# Reshaping a minibinder against Mov34/MPN/PAD-1

The target is a Mov34/MPN/PAD-1 protein from Magnetospirillum, possibly a single domain of it: MILVDRSDLTAVCTAAEAAFPAEGCGLLVGRGDRIVRVRQIIPAENMERERRNDRFELDPRARFAAERAVRGGPDRIVGHWHSHPNGSPSPSPADIARAFEPEMIWLIVAVTQDADDLPRAKPPRAFRLDARTGMAQPVPLRLYPAAP

The starting design is a 67-residue minibinder: MNDEELDDALVKAYRAQKAIKRKLGGKIISSEDFYEFYQELKKVDTPSEVKEVYKKFLKKVNELIKK

This is the structural model for those sequences.
């Protein structure tokens, strides 16, 4: 199960809409195993954004900087989000084939156009993806309650 | 200052490793091999350390090609 703050989820959806027709992306920082709490979303550029709309490459500079920022603290990079401007709600075979990290959380944001041709994010979906097996397992995504 | 130089070195090493993997294919350089070197890159703090990780990667590639 993946817990995300409401404001972070809204920010992800807004960023996904703003990236249309390209794929948006960013990093998920958090903690936990069976229940992963996402505590921060770190912005990252999609390095493919000007070249094509059916692929993303999360800026490796952003990834390495984020790793240093969280090192030694209680949180880690638990995964990433990216959007699908073609409206697909699941990891693509191409995305899975390019993955190389075990046990990462993928948060997928399908984006479609409404009646006014404005891009609209659908509710994000969460997956546990293990590149060693190529398996993307859907997992529940929930708004976490405020900490006591 | 030094973070920019480190980031430049990390990105260059990462992209070079990816390019080599793409060119040689997954049968020669597995996703697991690539991930191991990626994990090493994530832990280093200096350009000199980045260079050492990249040298280890190239050494592994040369061993795999010679099989």
């Amino acid at each position: 199960m993946i817990l995300v703050d409401r404001s972070d989820l809204t920010a992800v959806c807004t960023a996904a809409e703003a990236a249309f027709p390209a794929e948006g992306c960013g990093l998920l920082v958090g903690r936990g195993d069976r229940i992963v709490r996402v505590r921060q979303i770190i912005p990252a550029e999609n390095m493919e954004r000007e070249r094509r709309n059916d692929r993303f490459e999360l800026d490796p500079r952003a990834r390495f900087a984020a790793e240093r920022a969280v090192r030694g603290g209680p949180d880690r990079i638990v995964g990433h989000w990216h959007s699908h401007p073609n409206g697909s709600p699941s990891p693509s075979p191409a995305d899975i084939a390019r993955a190389f990290e075990p046990e990462m959380i993928w948060l997928i944001v399908a984006v479609t156009q409404d009646a006014d041709d404005l891009p609209r994010a659908k509710p994000p979906r969460a997956f546990r993806l293990d590149a060693r097996t190529g398996m993307a397992q859907p997992v529940p995504l929930r708004l976490y309650p405020a900490a006591p | 200052m030094n973070d920019e130089e480190l980031d430049d070195a990390l990105v260059k090493a990462y992209r070079a490793q990816k390019a080599i993997k793409r060119k040689l294919g997954g049968k020669i350089i597995s996703s697991e091999d690539f991930y191991e070197f990626y994990q090493e890159l994530k832990k280093v703090d200096t350009p000199s350390e980045v260079k050492e990780v990249y040298k280890k990667f190239l050494k592994k590639v040369n061993e795999l090609i010679k099989k």

The site on the target includes a helix bearing Pro60, Arg61, Arg63, Phe64, Glu67 and Arg68, and loops bearing Glu57, Arg71, Phe100, Glu101 and Pro102. Two binder helices lie against it. Below, residues numbered up to 45 are the binder's, and higher numbers are the target's.

All structures and outcomes here are computed, and none is measured. Each step makes two swaps in the parent, the best design so far.

## Step 1: Positions 15 and 31

Lysine goes in place of Arg15, which forms a salt bridge with target Glu57 and rests on Pro60, and arginine in place of Ser31, which grazes Ala99 and Phe100.

Predicted binding is essentially unchanged, and the parent stays. Lys15 loses the bridge, while Arg31 hydrogen-bonds to the target backbone at Ala97, Ala99 and Ala131. Gain and loss may cancel.

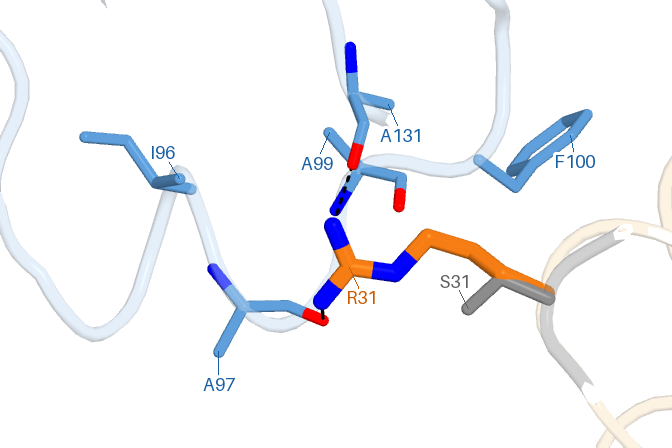
Arginine (orange) in place of Ser31 (gray), with target residues including Ala97, Ala99, Phe100 and Ala131 in blue. Dashes in these pictures mark polar contacts in a single prediction; the text goes by what most predictions agree on, which may be fewer bonds.

## Step 2: Positions 14 and 42

Leucine goes in place of Tyr14, which lies against target Pro60 and Phe64, and tyrosine in place of Lys42, which touches Phe64 and pairs with Glu67.

Predicted affinity is far lower, so both are dropped. Tyr42 hydrogen-bonds to Arg63, but Leu14 no longer reaches Phe64, and the binder's Tyr38 loses its packing on Arg63 and Phe64. Poorer coverage of Phe64 is a plausible cause.

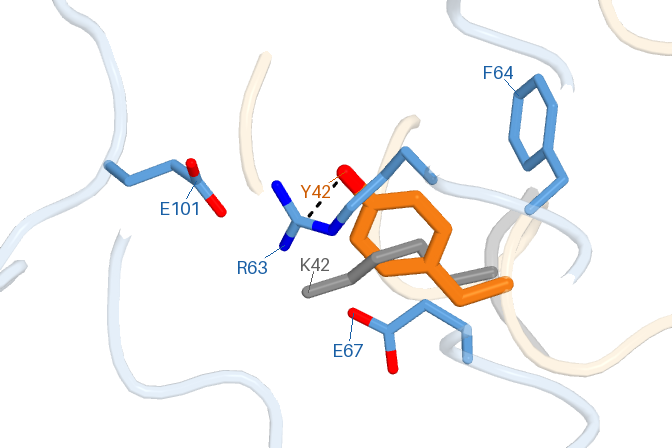
Tyrosine in place of Lys42, with target Arg63, Phe64, Glu67 and Glu101.

## Step 3: Positions 38 and 43

Alanine goes in place of Tyr38, which spans target Arg63, Phe64 and Phe100, and methionine in place of Lys43, which brushes Arg71.

The pair is predicted to weaken binding and is discarded. Met43 settles against Arg71 and Lys42 gains a salt bridge to Glu101, but Ala38 touches only Phe100. Removing the ring probably leaves a gap.

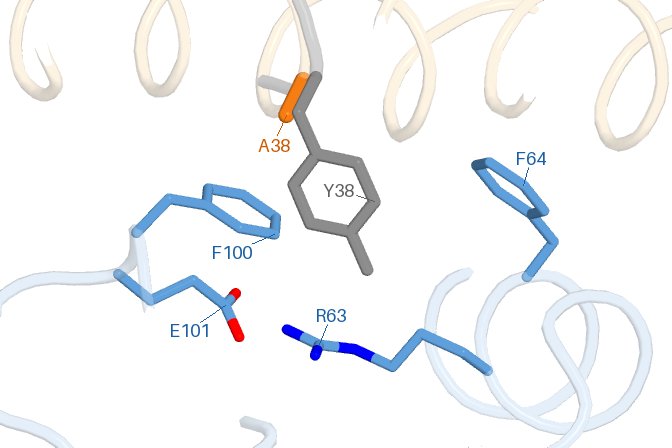
Alanine in place of Tyr38, with target Arg63, Phe64, Phe100 and Glu101.

## Step 4: Positions 7 and 45

Tyrosine goes in place of Asp7, which touches target Arg61 and pairs with Arg68, and tryptophan in place of Asp45, the salt-bridge partner of Arg71.

Predicted binding is sharply reduced, and the parent stands. The binder cannot be placed reliably, so its new contacts are unknown. Lost charge pairing or added bulk could be responsible.

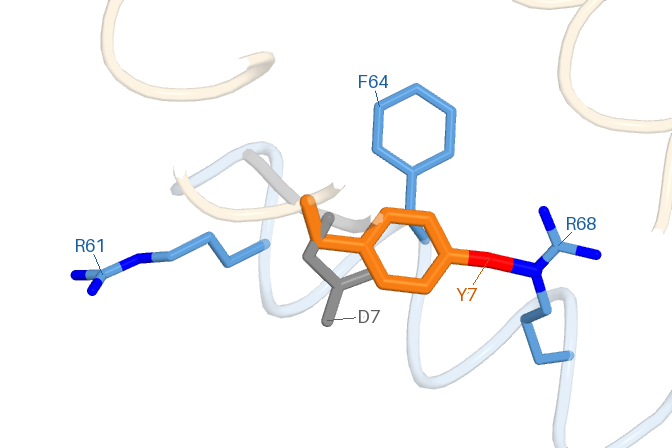
Tyrosine in place of Asp7, with target Arg61, Phe64 and Arg68.

## Step 5: Positions 32 and 34

Isoleucine goes in place of Glu32, which just reaches target Arg132, and leucine in place of Phe34, which sits against Phe100.

Predicted affinity is lower, and neither is kept. Ile32 finds no lasting contact, and Leu34 only skims Phe100, perhaps because its shorter, branched side chain lacks the reach.

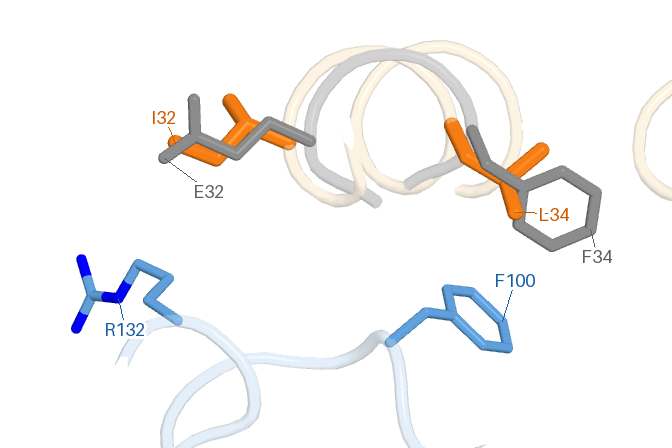
Isoleucine in place of Glu32 and leucine in place of Phe34, with target Phe100 and Arg132.

## Step 6: Positions 18 and 34

Methionine goes in place of both Lys18, a salt-bridge partner of target Glu57, and Phe34, which sits against Phe100.

These swaps are predicted to strengthen binding, and the design becomes the parent. Met18 gives up the bridge and joins Met34 on Phe100, which the binder's Tyr14 now touches too. Flexible, nonpolar methionines can mold around a ring, so better burial of Phe100 is the likely reason, though neither swap is tested alone.

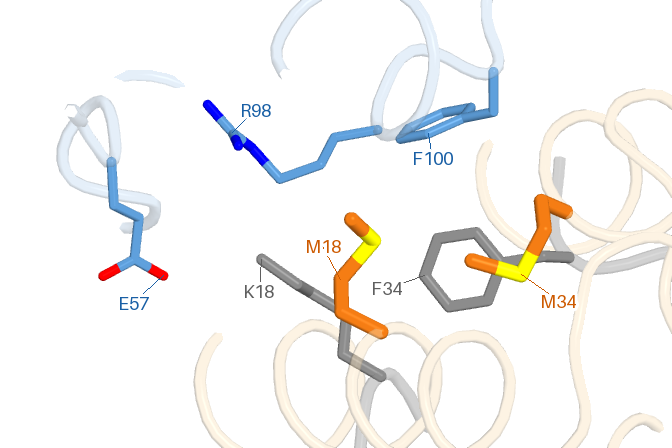
Methionine in place of Lys18 and Phe34, with target Glu57, Arg98 and Phe100.

## Step 7: Positions 27 and 31

Serine goes in place of Lys27, a loop residue without a stable target contact, and aspartate in place of Ser31, which now touches Phe100 and Ala131.

Predicted binding is reduced, so the parent remains. Ser27 stays clear of the target, Asp31 keeps only Phe100, and the binder's Glu32 slips off Arg132. A negative charge may sit poorly beside this nonpolar patch.

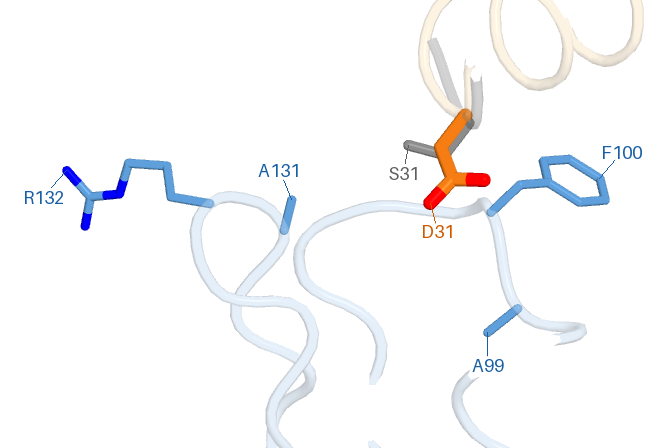
Aspartate in place of Ser31, with target Ala99, Phe100, Ala131 and Arg132.

## Step 8: Positions 35 and 41

Valine goes in place of Tyr35, which covers target Phe100, Glu101 and Pro102, and isoleucine in place of Leu41, which rests on Phe64.

The variant is set aside because predicted affinity is lower. Ile41 keeps Phe64 and Glu32 gains a bridge to Arg132, but Val35 reaches only Phe100, and Ser31 leaves Ala131. Valine seems too small to cover the loop.

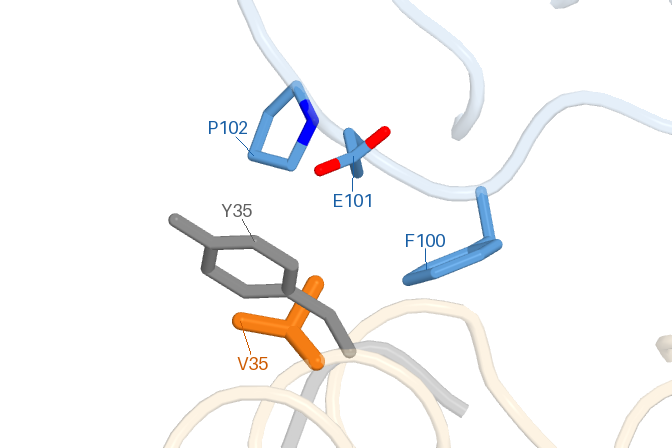
Valine in place of Tyr35, with target Phe100, Glu101 and Pro102.

## Step 9: Positions 3 and 32

Glutamate goes in place of Asp3, which has no consistent target contact, and histidine in place of Glu32, which lies against Arg132.

This change is predicted to weaken binding and is not retained. Glu3 grazes Arg68, and His32 loses Arg132. Elsewhere, Tyr35 leaves Phe100, Tyr38 loses a hydrogen bond to Glu67, and Lys42 nears the like-charged Arg63, suggesting that the second helix sits less well.

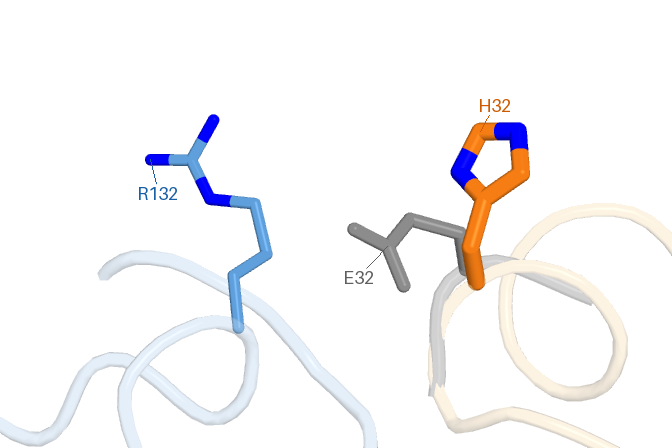
Histidine in place of Glu32, with target Arg132.

## Step 10: Positions 10 and 15

Histidine goes in place of Leu10, which rests on target Phe64, and tyrosine in place of Arg15, which pairs with Glu57.

Predicted affinity is much lower, and the parent holds. His10 still touches Phe64, Tyr15 trades the bridge for a hydrogen bond and packing on Glu57 and Pro60, and Tyr14 loses Phe100. Burying polar histidine may be costly, as may removing the remaining bridge to Glu57.

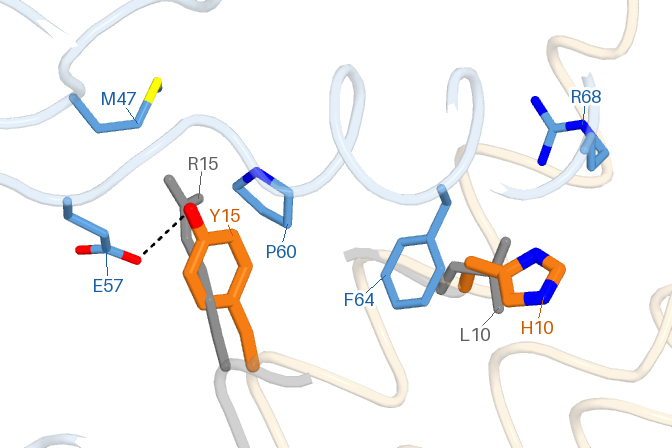
Histidine in place of Leu10 and tyrosine in place of Arg15, with target Glu57, Pro60 and Phe64.

## Step 11: Positions 7 and 42

Leucine goes in place of Asp7, which pairs with target Arg68, and isoleucine in place of Lys42, which touches Phe64 and pairs with Glu67.

Predicted binding is improved, making this the new parent. Both bridges vanish, but Leu7 nestles against Arg61, Phe64 and Ala65, while Ile42 lies on Phe64 and Glu67, its backbone hydrogen-bonding to Arg71. Exposed salt bridges compete with water, so enclosing Phe64 in nonpolar side chains may be worth more.

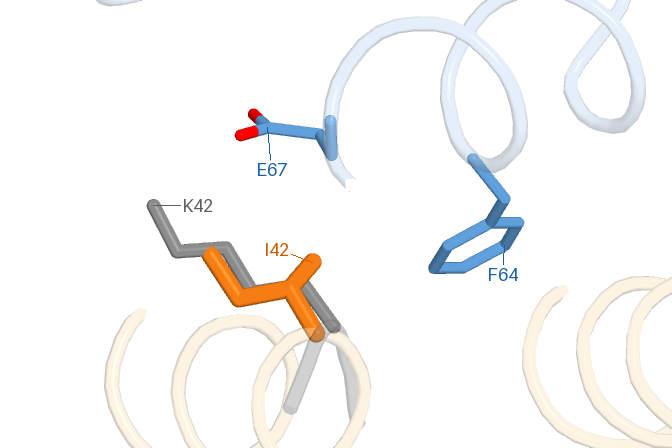
Isoleucine in place of Lys42, with target Phe64 and Glu67.

## Step 12: Positions 4 and 38

Aspartate goes in place of Glu4, which has a backbone hydrogen bond with target Arg61. Isoleucine goes in place of Tyr38, which hydrogen-bonds to Arg63 and Glu67 and touches Phe64 and Phe100.

Predicted binding is reduced, and both are dropped. Asp4 gains a bridge to Arg61, but Ile38 retains only Phe100, apparently lacking tyrosine's reach and hydroxyl.

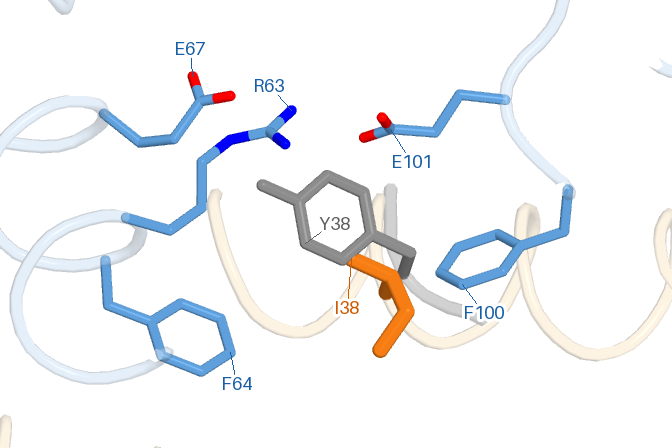
Isoleucine in place of Tyr38, with target Arg63, Phe64, Glu67, Phe100 and Glu101.

## Step 13: Positions 17 and 38

Glycine goes in place of Gln17, which makes no regular target contact, and isoleucine again in place of Tyr38, the link between Arg63, Phe64, Glu67 and Phe100.

The parent stays, as predicted affinity is lower. Gly17 gains no contact and may loosen its helix, while Ile38 again keeps only Phe100. The repetition points to the missing tyrosine.

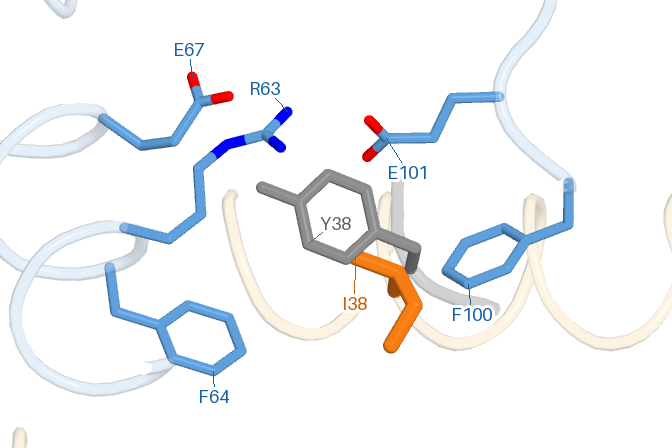
Isoleucine in place of Tyr38, with target Arg63, Phe64, Glu67, Phe100 and Glu101.

## Step 14: Positions 7 and 35

Isoleucine goes in place of Leu7, which contacts target Arg61, Phe64 and Ala65, and arginine in place of Tyr35, which covers Phe100, Glu101 and Pro102.

Together they are predicted to weaken binding greatly, and neither is kept. Ile7 misses Phe64, and Arg35 touches only Pro102. Uncovering both target phenylalanines at once may explain the size of the drop.

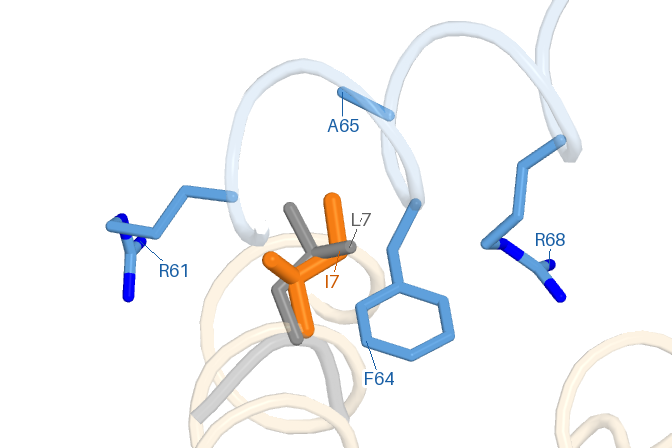
Isoleucine in place of Leu7, with target Arg61, Phe64, Ala65 and Arg68.

## Step 15: Positions 31 and 32

Alanine goes in place of Ser31, which touches target Phe100, and aspartate in place of Glu32, which now only brushes Arg132.

Predicted binding is about the same, leaving the parent in place. Ala31 keeps Phe100 and Asp32 lies against Arg132, so these conservative swaps seem to preserve the local fit.

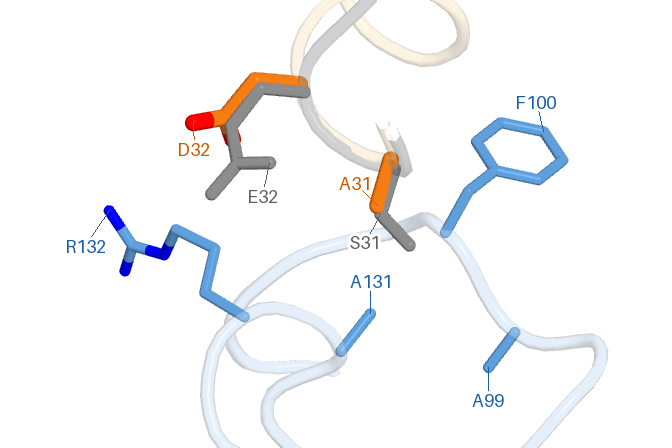
Alanine in place of Ser31 and aspartate in place of Glu32, with target Phe100 and Arg132.

## Step 16: Positions 14 and 35

Alanine goes in place of Tyr14, which contacts target Pro60, Phe64 and Phe100, and phenylalanine in place of Tyr35, which covers Phe100, Glu101 and Pro102.

Predicted affinity is lower, so the swaps are discarded. Phe35 preserves tyrosine's contacts, whereas Ala14 keeps only Phe64 and the binder's Met18 loses Phe100. Position 14 is the likelier cause.

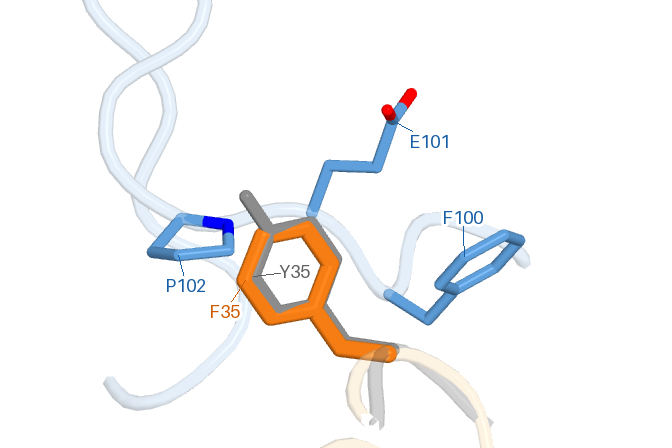
Phenylalanine in place of Tyr35, with target Phe100, Glu101 and Pro102.

## The best design

The best design comes from step 11 and carries Leu7, Met18, Met34 and Ile42: MNDEELLDALVKAYRAQMAIKRKLGGKIISSEDMYEFYQELIKVDTPSEVKEVYKKFLKKVNELIKK

Its predicted affinity is far higher than that of the starting design, and its interface is modelled with confidence.

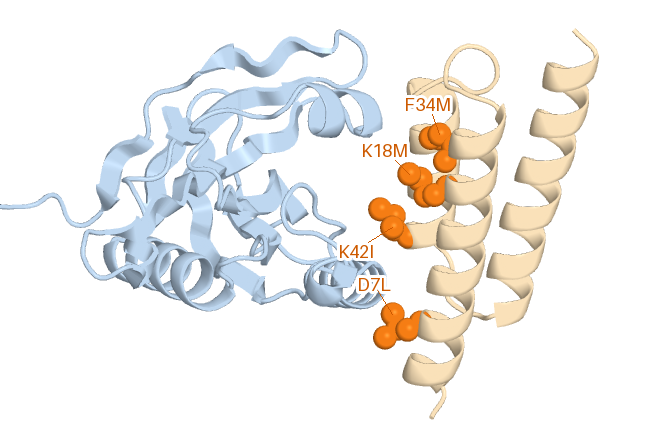
The final complex, with the target pale blue, the binder pale orange and the changed side chains as orange spheres.

## What this target wants

The predictions favor close nonpolar packing around the target's Phe64 and Phe100, even at the cost of some salt bridges. The binder's Leu7, Leu10, Leu41 and Ile42 surround Phe64, while flexible Met18 and Met34 meet Phe100. Tyr14 and Tyr38 each touch both rings, and Tyr38 adds hydrogen bonds to Arg63 and Glu67. Position 35 appears to need an aromatic ring across Phe100, Glu101 and Pro102.

At the rim, the favored design keeps Arg15 paired with target Glu57, Asp45 with Arg68 and Arg71, and an acid at position 32 near Arg132. Position 31 seems to tolerate serine, alanine or arginine.

The predictions argue against smaller or non-aromatic side chains at 14, 35 and 38. They also cast doubt on histidine at 10, aspartate at 31, leucine at 34, isoleucine at 7 and bulky rings at 7, 42 and 45, although every swap came with a partner that may share the blame.